Designing a minibinder for a bacterial ribonuclease P protein

The starting design is an 86-residue helical minibinder with no clearly defined position on its target, the protein component of ribonuclease P from a candidate-phylum bacterium. All the structures and binding effects here are computed predictions, not measurements.

Target sequence: MAKPVVDPLDSVMRRGRRVHRPGFSVYWLPLTVPLAPRIVVGQKVDKRATVRNLIRRRIRSVLSQAHLRGVGLVVVGRKPILELTFQQLKADLGRILQQIK

Starting design: MPLIDKLFEVAEEQLEAFIRTAERTFPEKRAQELVEDAIDDAYFMIVDAQEEAERNGLTDEEAVRKFRRKIREHYARMIEEAKAAQ

Computed backbone of the complex, before any changes:
């Protein structure tokens, strides 16, 4: 069974920088060890799993295009993300990711 | 100890209890789905609690007490809703 929330990426939230937008929050921290980004979309965003998975896929697509290296990253979806088109999400999140590079 | 660390400690405590309850109450596949949702909700609620504390000037003690109550209530609600859907 999966264990508690404490994992290598929780240091990103504990010590990282934060950027908050209506549709998502981004936590990031320079790291020397590669870590896969964590994408968080909880039931408080939407109770339908299909909707949550769509949002995760959209966020993952934007992250993969950014080619981030040397950074730990956590992206937390927030309920207003439901009002964004993919193009709006890509533009908004992409702008933040450019600042991280 | 920073506030965020205290929030993670509480979340671990509450998640461990949630996992035990879900495994006792539901078939394995359903329990796994609930646990995955509970983990995501813990991260979400930690972010929300930290932002609220900063916005409202809460002491660490106030923030932790409020967070513990909210996550415990949320997890209890998740269990009850899942039971009702069986």
């Amino acid at each position: 069974m999966a264990k508690p929330v404490v994992d290598p990426l929780d240091s990103v939230m504990r010590r990282g920088r934060r950027v908050h937008r209506p549709g998502f929050s981004v936590y990031w921290l320079p790291l020397t060890v590669p870590l896969a980004p964590r994408i968080v979309v909880g039931q408080k965003v939407d109770k339908r799993a299909t909707v949550r998975n769509l949002i995760r896929r959209r966020i993952r697509s934007v992250l993969s295009q950014a080619h981030l290296r040397g950074v730990g990253l956590v992206v937390v979806g927030r309920k207003p993300i439901l009002e964004l088109t993919f193009q709006q999400l890509k533009a908004d999140l992409g702008r933040i990711l450019q600042q991280i590079k | 100890m920073p506030l965020i660390d205290k929030l993670f400690e509480v979340a671990e405590e509450q998640l461990e209890a949630f996992i035990r309850t879900a495994e006792r109450t539901f078939p394995e596949k359903r329990a796994q789905e609930l646990v995955e949702d509970a983990i995501d909700d813990a991260y979400f609620m930690i972010v929300d609690a930290q932002e609220e504390a900063e916005r409202n000037g809460l002491t660490d003690e106030e923030a932790v007490r409020k967070f513990r109550r909210k996550i415990r209530e949320h997890y209890a609600r998740m269990i009850e809703e899942a039971k009702a859907a069986q």

1. I46A is predicted to diminish binding relative to the starting design. It shortens a hydrophobic side chain in the binder's second helix, but neither version docks reliably, so contacts cannot explain the loss.

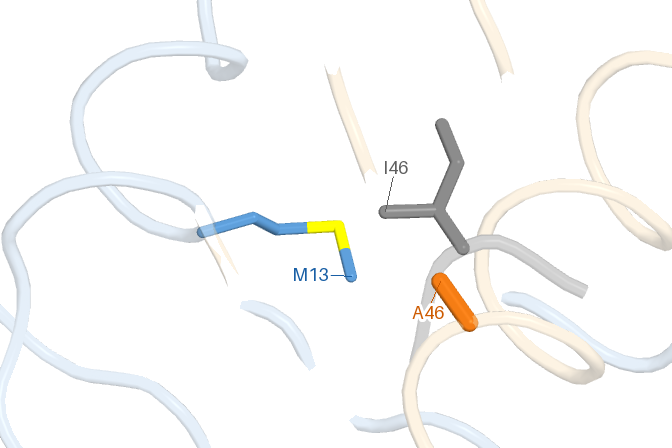
I46A near target M13, with the old side chain in gray, the new one in orange and the target in blue. In every panel, a dashed line is a polar contact in that particular model; a bond that most other predictions lack is treated as absent in the text.

2. Y43R leaves predicted binding about where it was. Trading an aromatic ring on helix 2 for a positive charge still gives no settled position on the target, and the starting design stays.

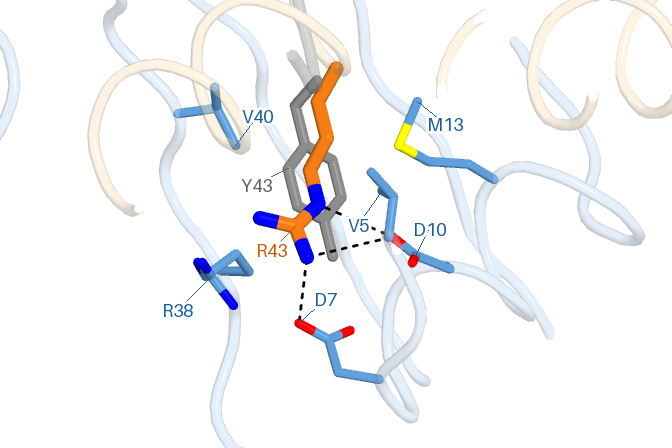
Y43R with target V5, D7, D10, M13, R38 and V40.

3. M45S is predicted to boost binding. The binder now takes up a definite position, although the new serine on helix 2 makes no consistent contact with the target. Perhaps the bulkier methionine gets in the way of docking. This variant becomes the best design so far.

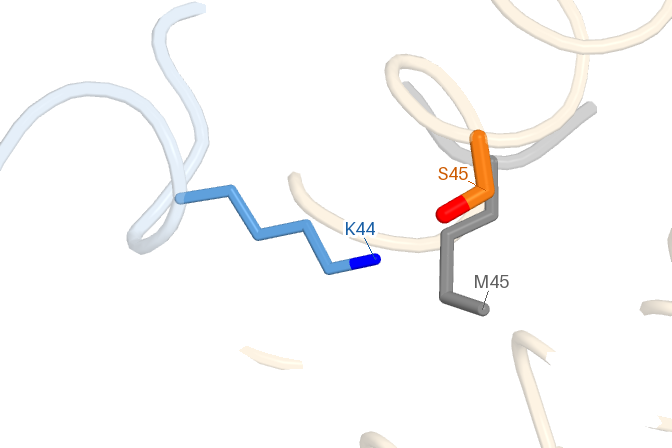
M45S beside target K44.

4. Adding I4E to that design is predicted to diminish binding sharply. The helix 1 isoleucine rests against target R14, and with glutamate the docking becomes uncertain. An acid near arginine may look attractive, but arginine also has a hydrocarbon stem, which is probably what suits isoleucine here.

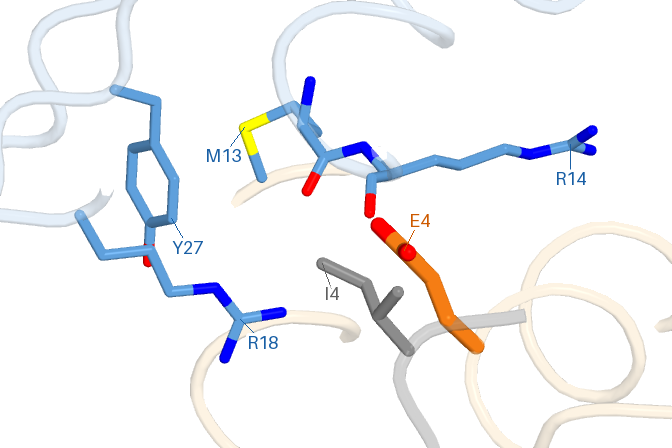
I4E with target M13, R14, R18 and Y27.

5. Y43F is predicted to diminish binding. The binder's tyrosine lies against target V5, M13, R38 and V40 and hydrogen-bonds to target D10. Phenylalanine keeps the ring but lacks the hydroxyl, and the binder loses its clear placement, suggesting that this polar tip helps anchor it.

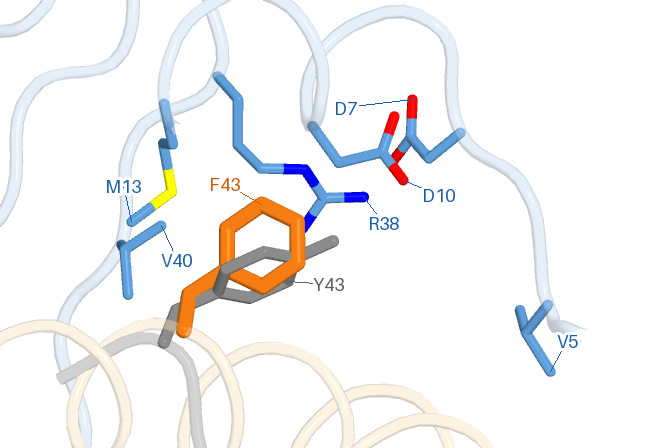
Y43F among target V5, D7, D10, M13, R38 and V40.

6. With F8Y, predicted binding diminishes greatly. The phenylalanine on helix 1 nestles against target D10, M13 and R14, whereas the tyrosine variant has no dependable fit. The added hydroxyl may crowd this spot or be costly to bury.

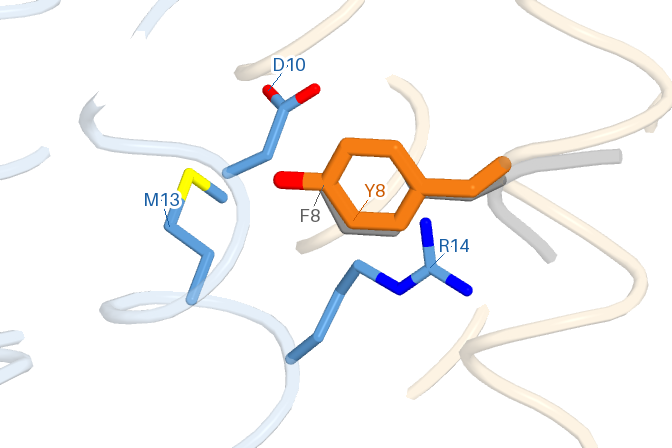
F8Y next to target D10, M13 and R14.

7. D41T is predicted to diminish binding by a wide margin. The helix 2 aspartate touches target Q43 and hydrogen-bonds to its backbone. With threonine the complex is no longer well defined, plausibly because a neutral, branched side chain cannot reproduce the carboxylate's hold on that loop.

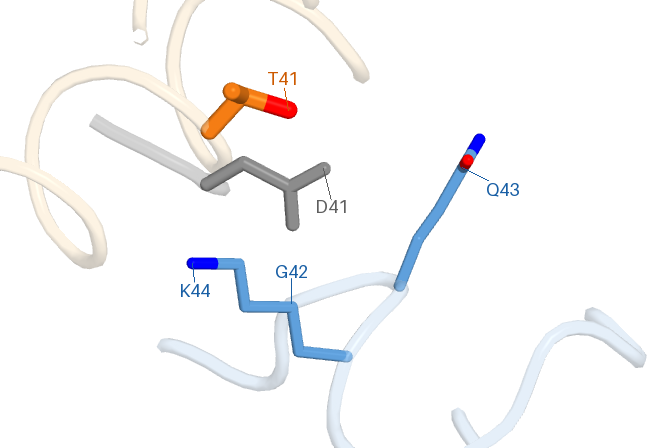
D41T alongside target G42, Q43 and K44.

8. F8V is predicted to diminish binding. Valine is hydrophobic but probably too short to cover target D10, M13 and R14 as the ring does, and the docking becomes unreliable. Together with F8Y, this points to a preference for a large, nonpolar side chain.

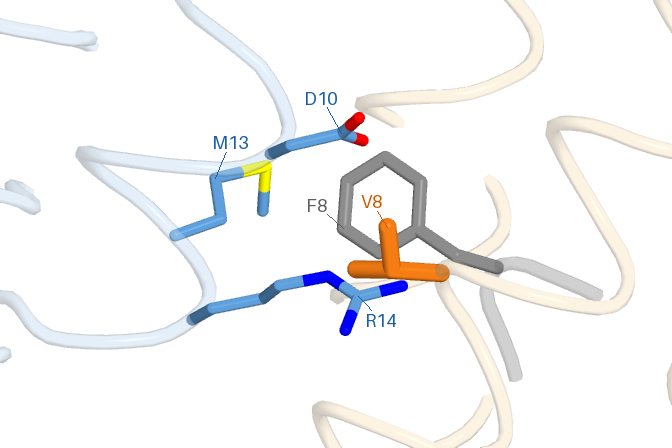
F8V with target D10, M13 and R14.

9. F44I is predicted to boost binding strongly. The helix 2 phenylalanine leans on target loop residues K44 and V45, while isoleucine meets target G42 and K44 and reaches the strand residues V40 and V76. Binder D41 gains a hydrogen bond to the backbone of target K44, and binder S45 also bonds to that lysine, though binder Y43 leaves target V5. The compact side chain seems to let the helix seat more snugly. The best design so far is now M45S+F44I.

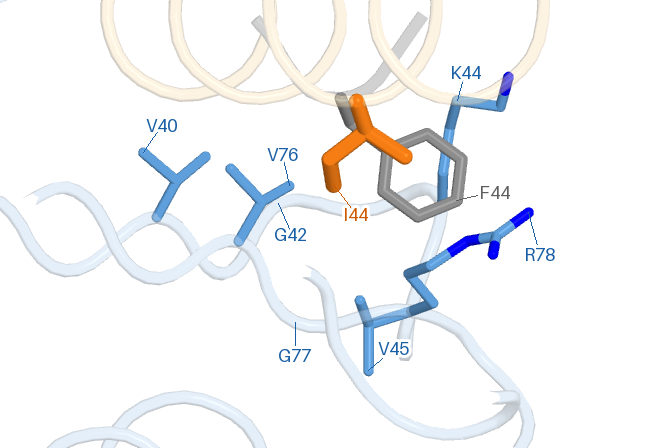
F44I amid target V40, G42, K44, V45, V76, G77 and R78.

10. Predicted binding diminishes with Y43K. Lysine forms salt bridges with target D7 and D10 and still touches M13, but it gives up the ring's packing against target R38 and V40 and puts a positive charge near that arginine. Binder F8 and D41 also lose some packing. These costs apparently outweigh the new charge pairs, including one between binder E51 and target R18.

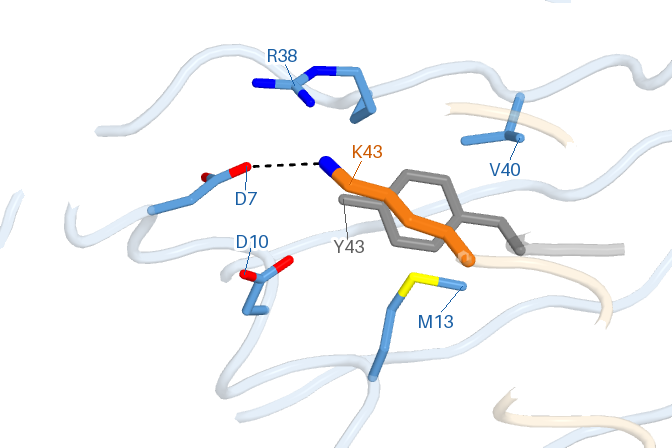
Y43K with target D7, D10, M13, R38 and V40.

11. D48M makes little difference to predicted binding and is not kept. The helix 2 aspartate forms salt bridges with target K44 and R78. Methionine simply lies against the lysine, which also loses its hydrogen bond to binder S45. The new packing may offset the polar losses.

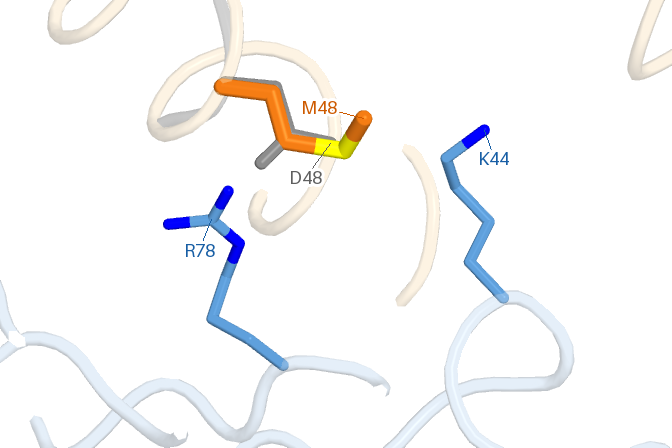
D48M near target K44 and R78.

12. H74N is predicted to diminish binding severely. Histidine reaches from helix 3 to rest on target K44, while the smaller asparagine makes no lasting contact, and binder D41 slips off target G42. The ring may help hold the binder against this loop.

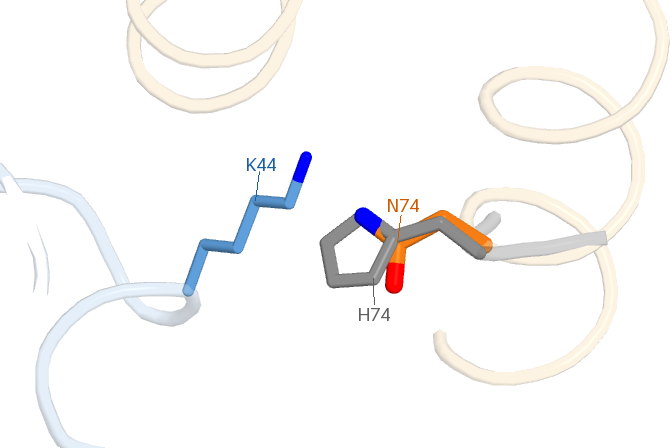
H74N beside target K44.

13. For I46V, the prediction is greatly diminished binding. Isoleucine only grazes target M13, and valine loses even that, which hardly explains so large a drop. Elsewhere, binder F8 parts from target D10 and M13, and binder D41 from target G42, as other contacts form. Since I46A also fares poorly, the full isoleucine may be needed to support the binder's own helix packing.

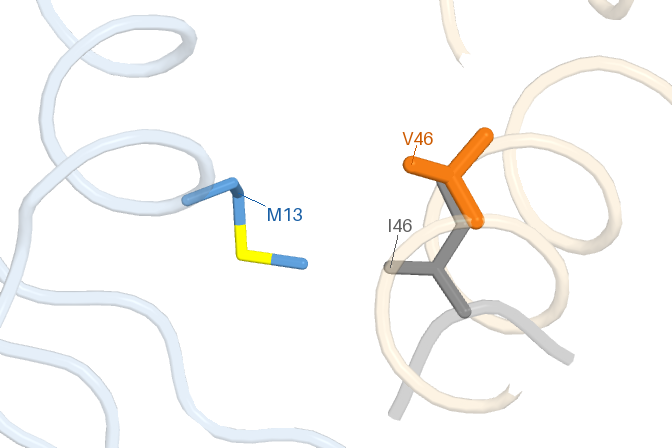
I46V near target M13.

14. E51I is predicted to boost binding. The helix 2 glutamate touches target H20 and forms a salt bridge with target R78, while isoleucine packs against each of them. Target R38 also trades a salt bridge with binder D40 for a hydrogen bond with binder Y43. Nonpolar contact with the histidine ring and arginine stem may be worth more than the charge pair. M45S+F44I+E51I becomes the best design so far.

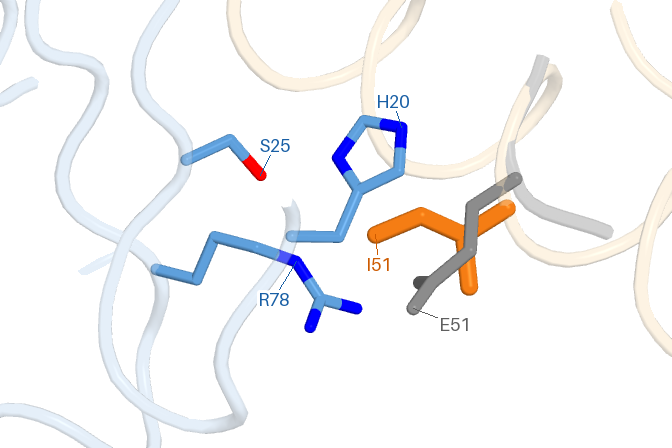
E51I with target H20, S25 and R78.

15. D41L is predicted to diminish binding steeply. Aspartate fits along target G42, Q43 and K44, hydrogen-bonding to the backbone at Q43 and K44. Leucine cannot make those bonds and touches only the lysine, while binder I44 loses target V40 and G42. As with D41T, the carboxylate appears to be what secures the loop.

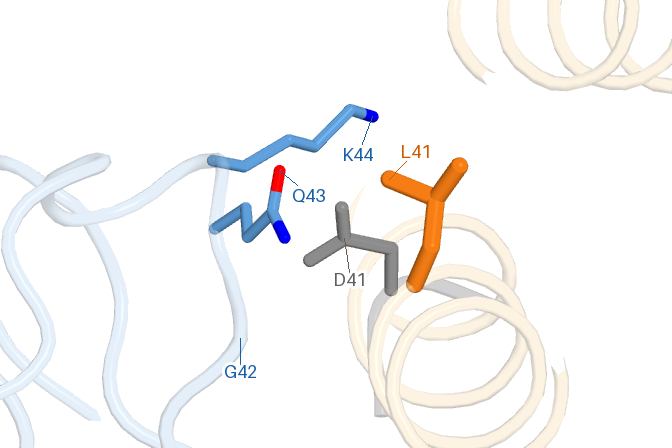
D41L alongside target G42, Q43 and K44.

16. With V35E, predicted binding is essentially unchanged, so valine stays. This helix 2 position loses its contact with target M1, which binder E12 picks up. A contact at the very end of the target chain probably contributes little.

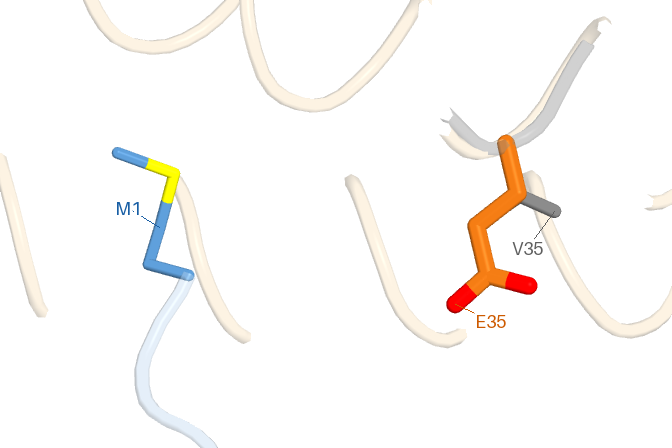
V35E near target M1.

17. L15Y is predicted neither to boost nor to diminish binding appreciably, and it is not carried forward. The helix 1 leucine has no regular partner on the target, whereas tyrosine reaches target K3. Extra contact with this possibly flexible end of the chain seems to bring little benefit.

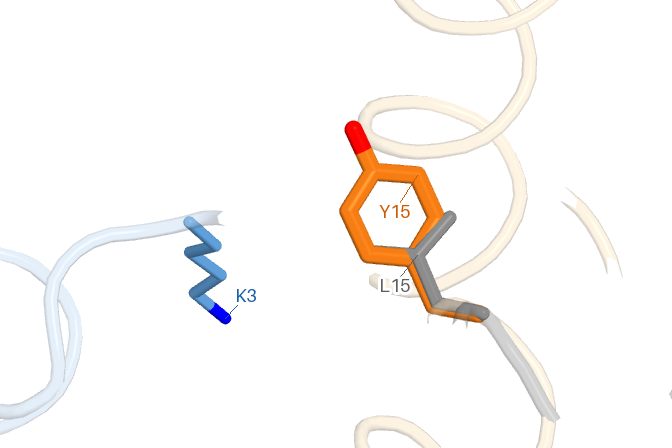
L15Y near target K3.

18. V47P is predicted to diminish binding drastically. The helix 2 valine sits against target Y27 and V76. Proline keeps V76 but exchanges Y27 for target S25. Binder Y43 also loses its hydrogen bond to target R38, and binder E12 approaches the like-charged target D10. Proline lacks a backbone amide hydrogen and likely distorts the helix, a cost that new packing nearby does not appear to repay.

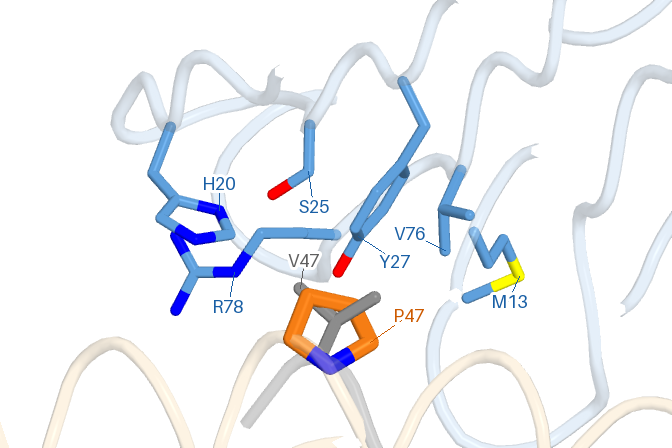
V47P among target M13, H20, S25, Y27, V76 and R78.

The best design overall is M45S+F44I+E51I, which has a confidently modelled interface and is predicted to bind far better than the starting design.

Final design: MPLIDKLFEVAEEQLEAFIRTAERTFPEKRAQELVEDAIDDAYISIVDAQIEAERNGLTDEEAVRKFRRKIREHYARMIEEAKAAQ

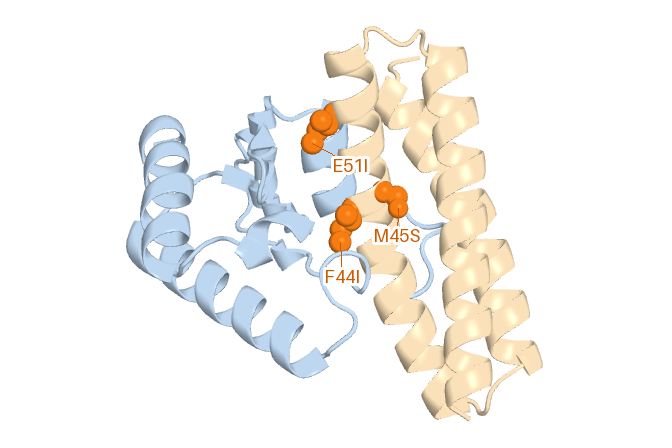
The final complex, with the target in pale blue, the binder in pale orange and the M45S, F44I and E51I side chains as orange spheres.

For this target, the predictions favor a binder that lays helix 2 across the target's strands and its G42 to K44 loop. That helix does best with branched hydrophobic residues at I44, V47 and I51, a small serine at 45, an aspartate at 41 to bond with the loop backbone, and a tyrosine at 43 to supply both ring and hydroxyl. On helix 1, nonpolar I4 and F8 cover target M13 and R14, while H74 on helix 3 rests on target K44. Binder acids such as D5, D37, D40, E54 and E81 pair with the target's basic residues, though their individual worth is untested.

The predictions argue against shrinking binder I46, F8 or H74, adding a hydroxyl at binder position 8, replacing D41, or putting proline in the main contact helix. Contacts with the target's N-terminus seem to matter little, and new salt bridges are not favored when they cost close packing.